How do you cover a patch of aromatic and aliphatic side chains while also satisfying the polar and charged groups in and around it? That is the problem this site on a Legionella hemolysin poses for a 67-residue minibinder. All structures and binding changes here come from a computer model assessing predicted interfaces, and none is measured.

Target sequence: MKKISILISLLFINLSYADEPNDQSLKEYCEQSSGQVERMPAQFSTKTGLVEGFSKDFCTFKIDGGFIAVGLGTFASTSPNIAATFIKQLPPISHDSPLFKGKYENPSLNFCKNIGGASIAFLANGGFSNALGQTDMCVFGDGSMVSGWSLIYIANGRKGYHLVRDKIKAEPLAIKMPS

Starting binder: MDLEDMAEDEEEKELVRLYESAKDEESIKKAYRKLKELEKEGRDNFFLLNLKSLIKQKARKKKVVLE

Modelled complex:
């Protein structure tokens, strides 16, 4: 009887691991989609310099004439999320849209704020990275995230960017798109 | 990937090179003037909008007044 109980417990442990998503299955999907998994630290400016904060995993795509960064869970999970919904459903945006207006000189920061996100700089080299190698990620309240410029280019059909939209597994949330 | 690789033609590539080499007031103003020239020619795209913000960011850091 104890031997049977131990075998049942070991089988239950294995089923538990098999039934839950893990970083490895997300990484595999990113790579199968021709992306690369990059772990990038958040960076915050202070009076005495840059401070590194928490790190997050991203699925990144280096394409001809482009660089795309999406949160790994945002891209590869089946769980519905805010950023994936915007990636799939955001209509083309006019360059003079009021969504780009606000207090920031970088229009992608105003855009992120106006669609309900918060912009956080992450250390990454590629695309519209600044001289410190930072790119601004639009982060939503559910923890989903996409580069603000990646989202703008996806919505406006920049060559190559639409391929990322087609690979997102998550079904959209019932979010009203900006008009 | 380099910012220049995202440019779609030689005019945009030249603007990127001016921006990346800009280190002082004169070079920052030169990059901004090139941007304004492209805007006057009717260029109306998100790449130029983003480069404009990057040039303004350099200008602010160096206390350069644009326009």
């Amino acid at each position: 009887m104890k031997k049977i109980s131990i075998l049942i417990s070991l089988l239950f442990i294995n089923l538990s691991y098999a039934d839950e998503p893990n970083d490895q299955s997300l990484k595999e999907y990113c790579e199968q989609s021709s992306g690369q998994v990059e772990r990038m630290p958040a960076q915050f400016s202070t009076k005495t310099g840059l401070v590194e904060g928490f790190s997050k995993d991203f699925c990144t795509f280096k394409i001809d004439g482009g660089f795309i960064a999406v949160g790994l869970g945002t891209f590869a999970s089946t769980s519905p999320n805010i950023a994936a919904t915007f990636i799939k459903q955001l209509p083309p945006i006019s360059h003079d849209s009021p969504l780009f207006k606000g207090k920031y000189e970088n229009p992608s920061l105003n855009f992120c704020k106006n669609i309900g996100g918060a912009s956080i700089a992450f250390l990454a080299n590629g695309g519209f990275s600044n001289a410190l190698g930072q790119t601004d990620m639009c982060v939503f309240g559910d923890g989903s995230m996409v580069s603000g410029w990646s989202l703008i280019y996806i919505a406006n059909g920049r060559k190559g960017y639409h391929l990322v939209r087609d690979k997102i597994k998550a079904e959209p949330l019932a979010i009203k798109m900006p008009s | 990937m380099d910012l220049e690789d995202m440019a779609e033609d030689e005019e945009e590539k030249e603007l990127v090179r001016l921006y990346e080499s800009a280190k002082d007031e004169e070079s920052i103003k030169k990059a901004y003037r090139k941007l304004k020239e492209l805007e006057k020619e009717g260029r109306d795209n998100f790449f130029l909008l983003n480069l404009k913000s990057l040039i303004k960011q350099k200008a602010r850091k160096k206390k350069v007044v644009l326009e």

The binder starts with two contact regions. Its third helix sets Phe46, Leu49 and Asn50 against the surface around target Trp149, while its N-terminal loop lies along target Gly66, Phe128 and Arg158. Each candidate is compared with the parent, meaning the best design so far, and only an edit that improves on the parent is carried forward.

## Candidate 1: E8L

E8L is predicted to impair binding. In the parent, Glu8 in the binder's N-terminal loop forms a salt bridge with target Arg158. Leucine has no charge to offer that arginine, which is a plausible cause, but the variant cannot be placed reliably on the target, so its contacts are unknown. Glu8 stays.

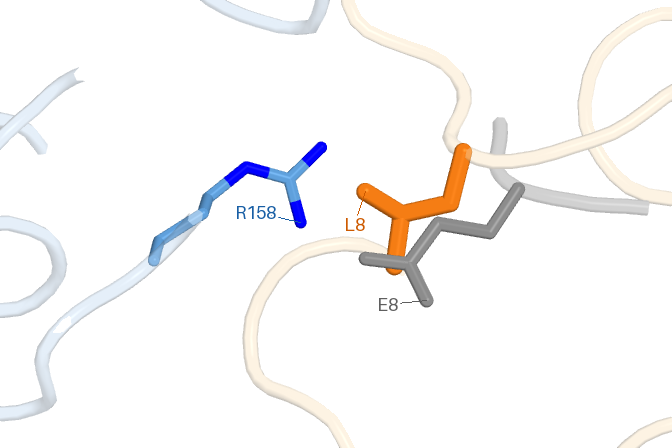
E8L beside target Arg158, with the old side chain in gray, the new one in orange and target residues in blue. Throughout, dashed lines are the polar contacts of just the one model drawn; the text follows the consensus of the predictions, so the two can differ.

## Candidate 2: D5E

With D5E, predicted binding is essentially unchanged. Binder Asp5, in the same loop, only grazes target Gly65, and glutamate does likewise. The extra methylene lengthens the side chain without finding the carboxylate a partner.

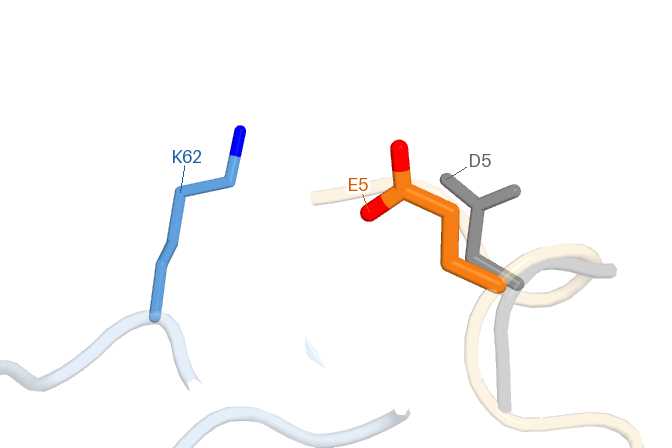
D5E, shown with target Lys62.

## Candidate 3: K56G

The predicted effect of K56G is neutral. Lys56 on the binder's third helix has only marginal contact with target Glu105, as does the glycine replacing it. The opposite charges might suggest a useful pair, but this lysine appears to contribute little here.

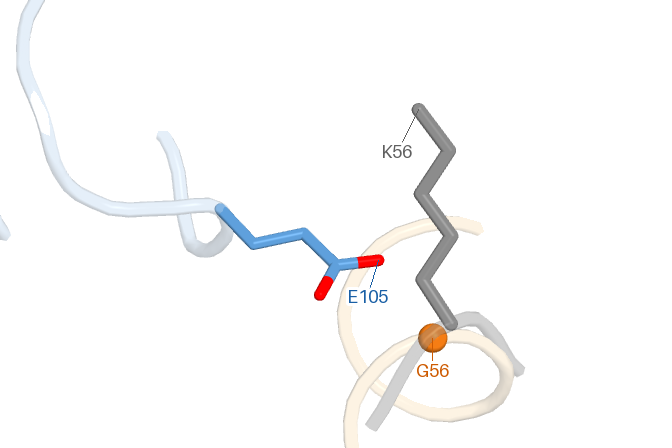
K56G, shown with target Glu105.

## Candidate 4: F46G

F46G gives a poorer predicted binder. Phe46, on the binder's third helix, sits in a largely hydrophobic pocket formed by target His95, Phe100, Trp149, Ile152, Tyr153 and Asn156. No dependable bound structure emerges for the variant. Glycine would presumably leave the pocket empty, and it also tends to destabilize helices.

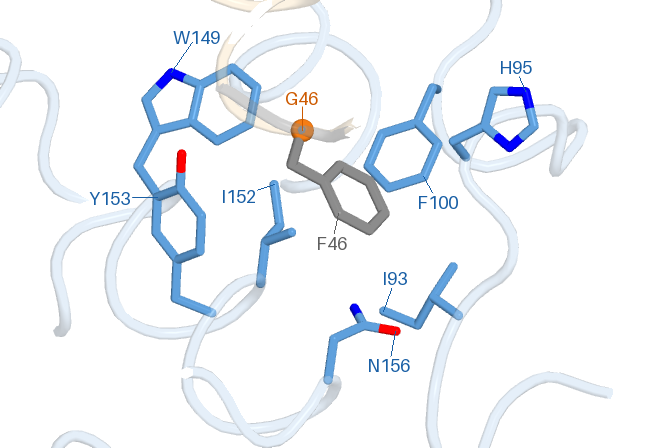
F46G laid onto the parent's pose, among target Ile93, His95, Phe100, Trp149, Ile152, Tyr153 and Asn156.

## Candidate 5: F46R

F46R is expected to reduce affinity. Again the model cannot settle on how the variant binds, so there are no new contacts to inspect. Arginine has plenty of bulk, but taking over the phenylalanine's pocket would mean burying a charge among mostly nonpolar groups. Together with the glycine result, this suggests that the pocket needs a hydrophobic occupant.

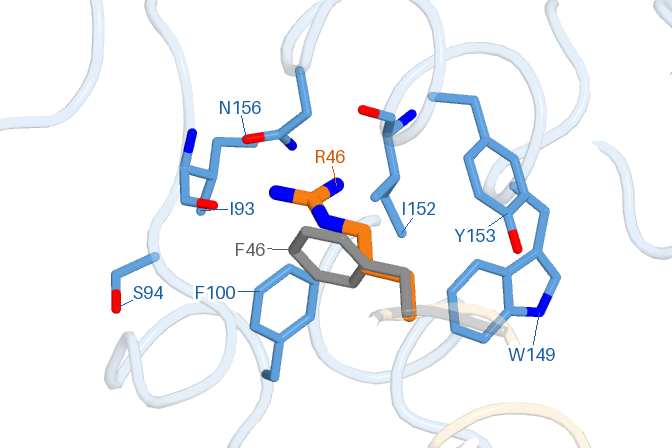
F46R laid onto the parent's pose, among target Ile93, Ser94, Phe100, Trp149, Ile152, Tyr153 and Asn156.

## Candidate 6: N50H

N50H is predicted to improve binding greatly, and this candidate becomes the parent. Asn50 on the binder's third helix lies against target Phe128 and Trp149 and hydrogen bonds to the tryptophan. Histidine still touches both rings, adds contact with target Tyr153, and makes its hydrogen bond to that tyrosine instead. Nearby, binder Phe46 loses contact with target Trp149.

An imidazole suits such surroundings because it combines a flat face for aromatic neighbours with nitrogens for hydrogen bonding. The gain could come from the ring, the new bond or both.

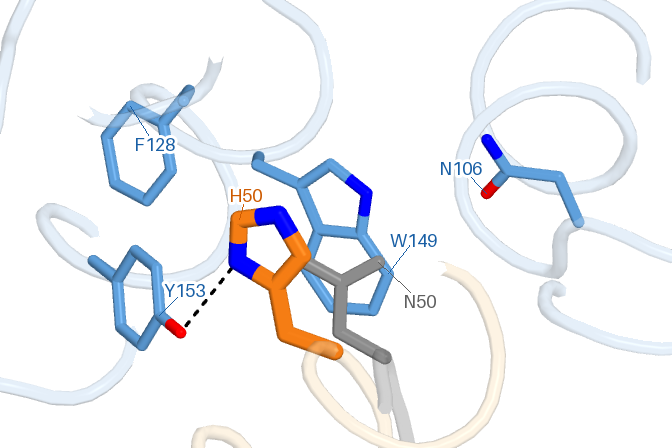
N50H among target Asn106, Phe128, Trp149 and Tyr153.

## Candidate 7: F47Y

Predicted binding is reduced by F47Y. In the current parent, Phe47 on the binder's third helix only brushes target Tyr153, and tyrosine adds an equally faint contact with target Arg158. These contacts do not explain the loss. Phe47 is retained.

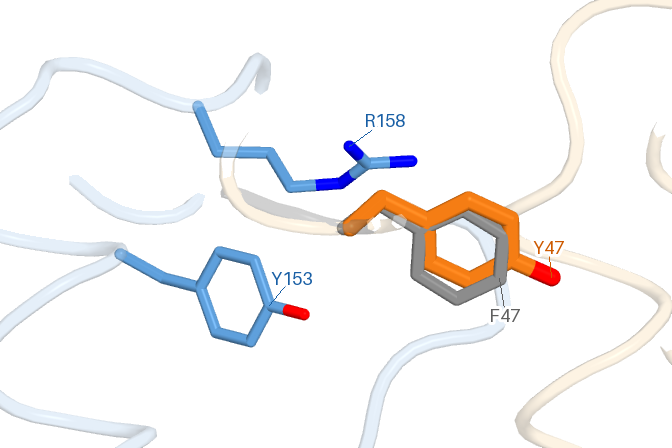
F47Y, shown with target Tyr153 and Arg158.

## Candidate 8: L49F

L49F leaves predicted binding about where it was. Binder Leu49 rests against target His95, Pro107 and Trp149, and phenylalanine reaches target Phe100 as well.

Other contacts along the helix shift. Binder Phe46, Ser53 and Arg60 gain packing against target Ile93, Pro107 and Glu105, respectively. Meanwhile, binder Ser53 leaves target Asn106, and binder Leu54 and Gln57 leave target Asn130. The gains and losses may simply cancel, and Leu49 stays.

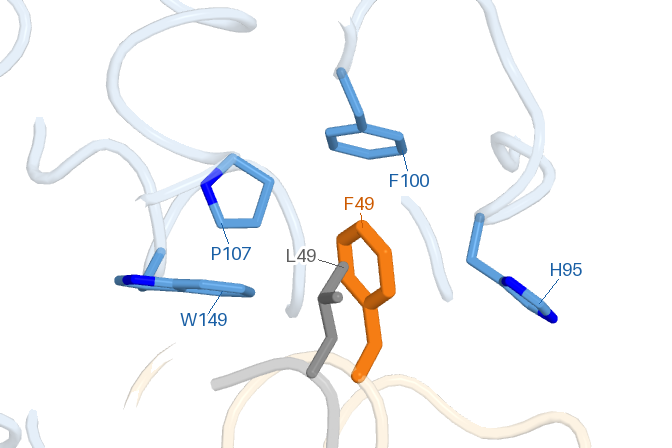
L49F among target His95, Phe100, Pro107 and Trp149.

## Candidate 9: K61V

K61V yields a better predicted binder and is carried forward. Lys61, far along the binder's third helix, leans on target Leu132, and valine keeps the same partner. The likely difference is chemical: a compact hydrocarbon matches a leucine better than a long, flexible side chain ending in a charge does.

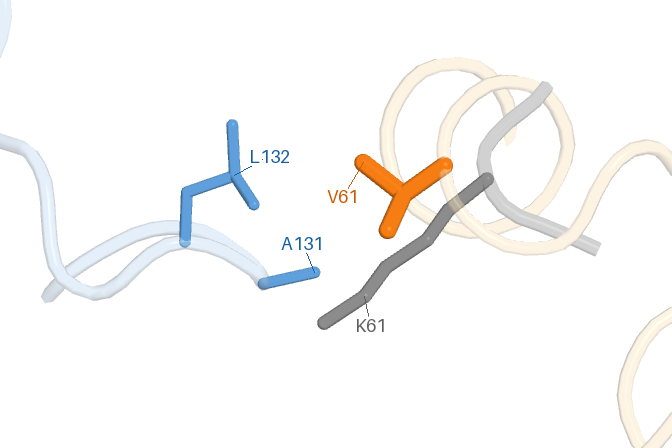
K61V beside target Ala131 and Leu132.

## Candidate 10: D2N

D2N makes no appreciable difference to predicted binding. Asp2 in the binder's loop skims target Lys62 and Gly65, while asparagine skims only the glycine. Since removing the charge has so little effect, any attraction to that lysine is probably weak.

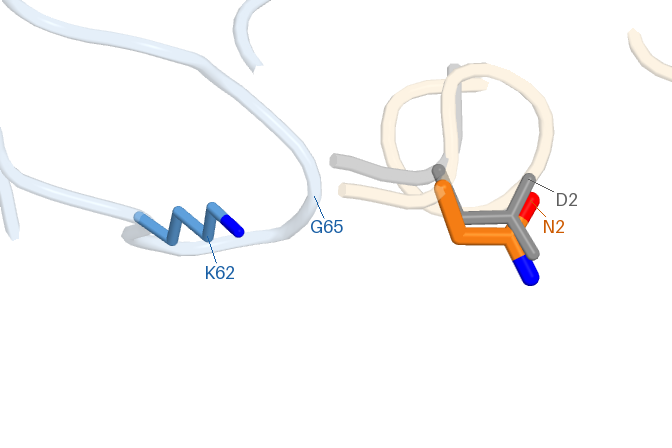
D2N, shown with target Lys62 and Gly65.

## Candidate 11: H50Q

After H50Q, expected affinity is about the same. Like binder His50, glutamine contacts target Phe128 and Trp149 and hydrogen bonds to target Tyr153, against which it also packs.

This helps interpret N50H. Glutamine is one methylene longer than the original asparagine and has no ring, yet it matches histidine. Reaching the tyrosine with a polar group therefore seems more important than aromaticity. The parent keeps His50.

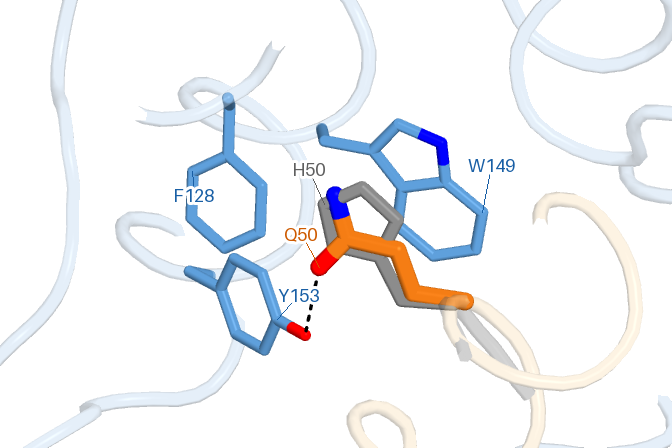
H50Q among target Phe128, Trp149 and Tyr153.

## Candidate 12: M6Y

The predicted effect of M6Y is strongly negative. Met6 in the binder's loop nestles against target Gly65, Gly66, Tyr153 and Arg158, and its backbone hydrogen bonds to that arginine. Tyrosine loses the packing and the bond, leaving only glancing contacts with target Arg158 and Tyr161.

Binder Phe46 regains contact with target Trp149, but that does not compensate. A flexible methionine can probably follow this surface in a way that a rigid ring cannot.

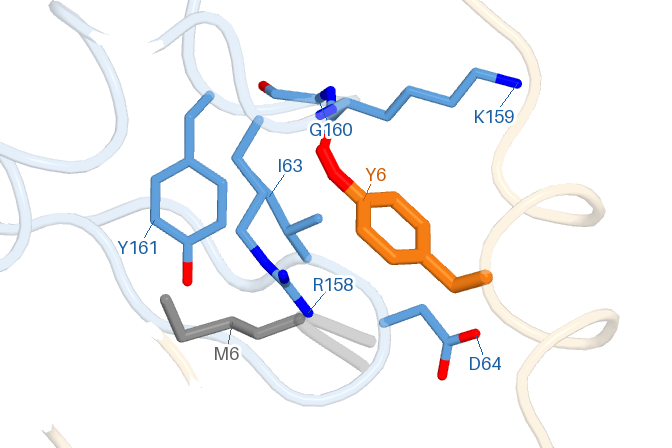
M6Y with the parent laid onto the new pose, showing target Ile63, Asp64, Arg158, Lys159, Gly160 and Tyr161.

## Candidate 13: F46I

F46I is expected to enhance affinity, so it joins the parent. Isoleucine preserves the phenylalanine's contacts with target His95, Phe100, Ile152 and Tyr153 and drops the one with target Asn156. Binder Leu49 now also reaches target Phe100.

Unlike glycine or arginine, isoleucine supplies uncharged hydrophobic bulk, so the pocket apparently has no need of a ring. The smaller side chain may also let the neighbouring leucine settle more closely.

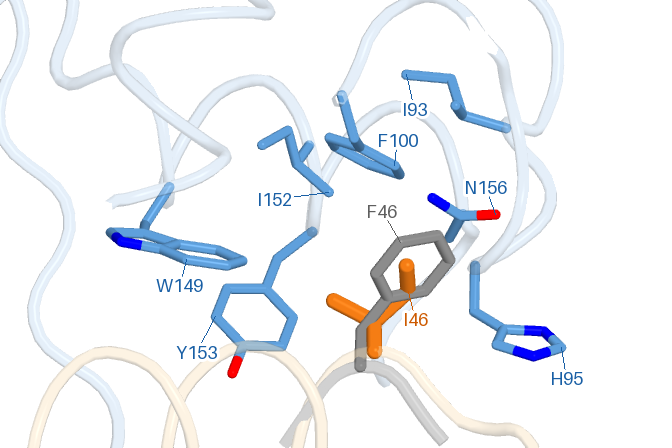
F46I among target Ile93, His95, Phe100, Trp149, Ile152, Tyr153 and Asn156.

## Candidate 14: L54F

The L54F candidate is a poorer predicted binder. Leu54 on the binder's third helix touches target Asn130, whereas phenylalanine spreads across target Phe128, Ser129 and Asn130. The broader contact does not account for the loss, although a large ring might fit awkwardly against this partly polar loop.

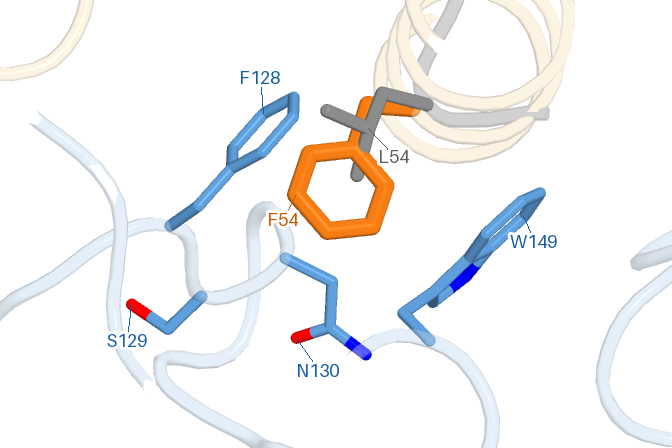
L54F, shown with target Phe128, Ser129, Asn130 and Trp149.

## Candidate 15: H50Y

H50Y is predicted to impair binding severely. Tyrosine still lies against target Phe128 and Trp149, but it loses histidine's contact and hydrogen bond with target Tyr153, bonding instead to the backbone of target Phe128 and Ser129.

The changes spread. Binder Leu3 comes away from target Phe128, and binder Val61 from target Leu132. Target His95 gains packing from binder Leu49 and a bond to its backbone from binder Asp44. Tyrosine seems too long for the space that histidine and glutamine fit, and the new bonds do not make up for it.

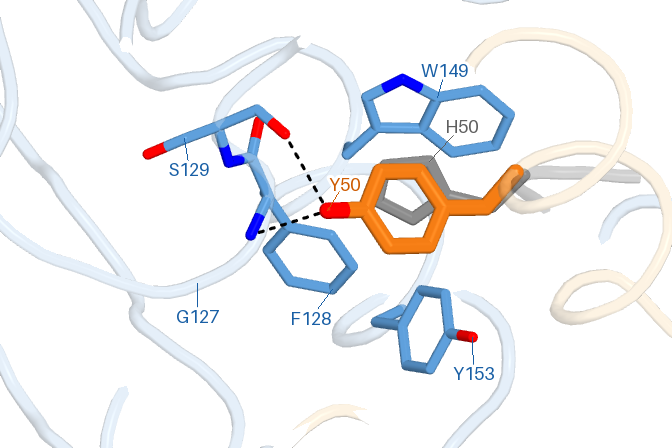
H50Y among target Gly127, Phe128, Ser129, Trp149 and Tyr153.

## Candidate 16: V61M

Predicted binding is effectively unchanged with V61M. Methionine keeps valine's contact with target Leu132 and extends to target Ala131, while binder Gln57 loses its hydrogen bond to target Asn130. Either nonpolar side chain appears adequate here, and Val61 stays.

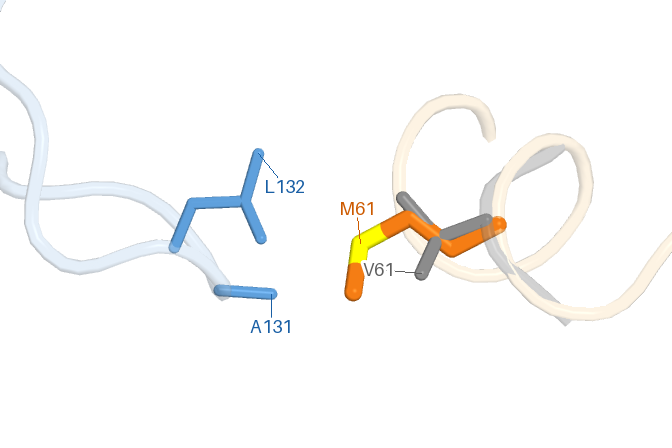
V61M beside target Ala131 and Leu132.

## Candidate 17: R60K

R60K has a neutral predicted effect. Arg60 on the binder's third helix forms a salt bridge with target Glu105, whereas lysine finds no lasting partner. Binder Lys56 also loses contact with that glutamate, and binder Gln57 loses its bond to target Asn130.

The contacts alone would suggest a penalty. One possibility is that these polar interactions are worth little because water competes for them. The parent retains Arg60.

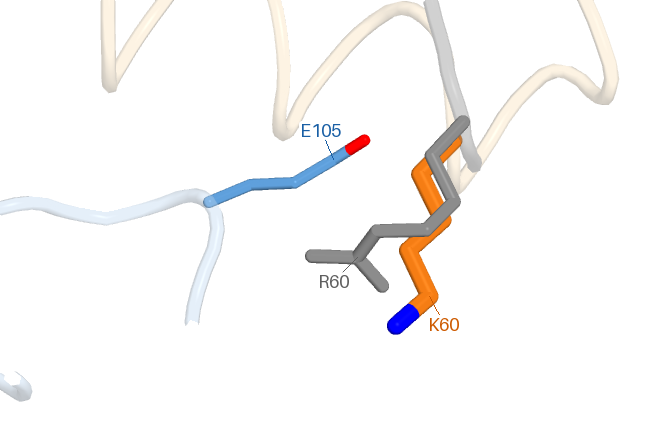
R60K, shown with target Glu105.

## Candidate 18: M1Y

M1Y is neither a better nor a poorer predicted binder. Binder Met1 touches target Gly66, while tyrosine lies against target Lys62, Phe67, Gly127 and Phe128 instead. The wider footprint brings no clear benefit, perhaps because holding a mobile chain end in place has its own cost.

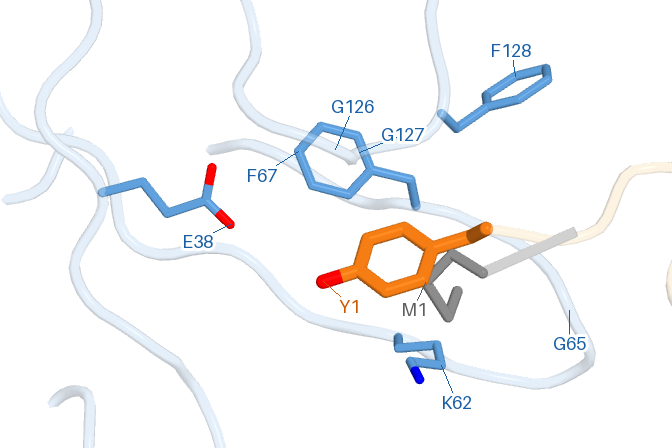
M1Y among target Glu38, Lys62, Gly65, Phe67, Gly126, Gly127 and Phe128.

## The resulting design and what the target wants

The best design carries N50H, K61V and F46I. It is a far better predicted binder than the starting design, and its interface is modelled with confidence.

Final binder: MDLEDMAEDEEEKELVRLYESAKDEESIKKAYRKLKELEKEGRDNIFLLHLKSLIKQKARVKKVVLE

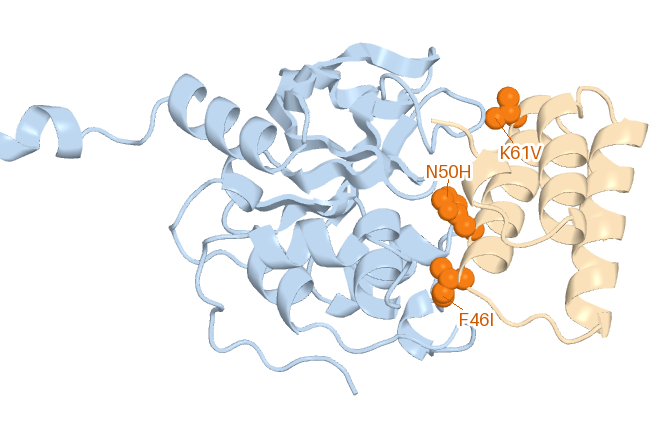
The whole final complex, with the target in pale blue, the binder in pale orange and the side chains changed by F46I, N50H and K61V as orange spheres.

The predictions favor a helix that combines hydrophobic packing with a well-placed hydrogen bond. Binder position 50 does best with a medium-sized polar side chain that bonds to target Tyr153, either histidine or glutamine. Binder position 46 needs hydrophobic bulk for the pocket around target Phe100 and Ile152, with isoleucine preferred to phenylalanine. Beside it, position 49 accepts leucine or phenylalanine, and position 61 favors a nonpolar partner for target Leu132, such as valine or methionine.

In the binder's loop, the predictions favor keeping flexible Met6 and acidic Glu8, both of which engage target Arg158 in the starting design, although the salt bridge is not among the final contacts. The edits tried at binder positions 1, 2, 5, 56 and 60 matter little.

The binder substitutions to avoid are glycine or arginine at 46, leucine at 8, tyrosine at 6, 47 or 50, and phenylalanine at 54. None of the edits to a larger phenylalanine or tyrosine improves predicted binding, even where it touches more of the target, so choose side chains for fit and chemical match before size.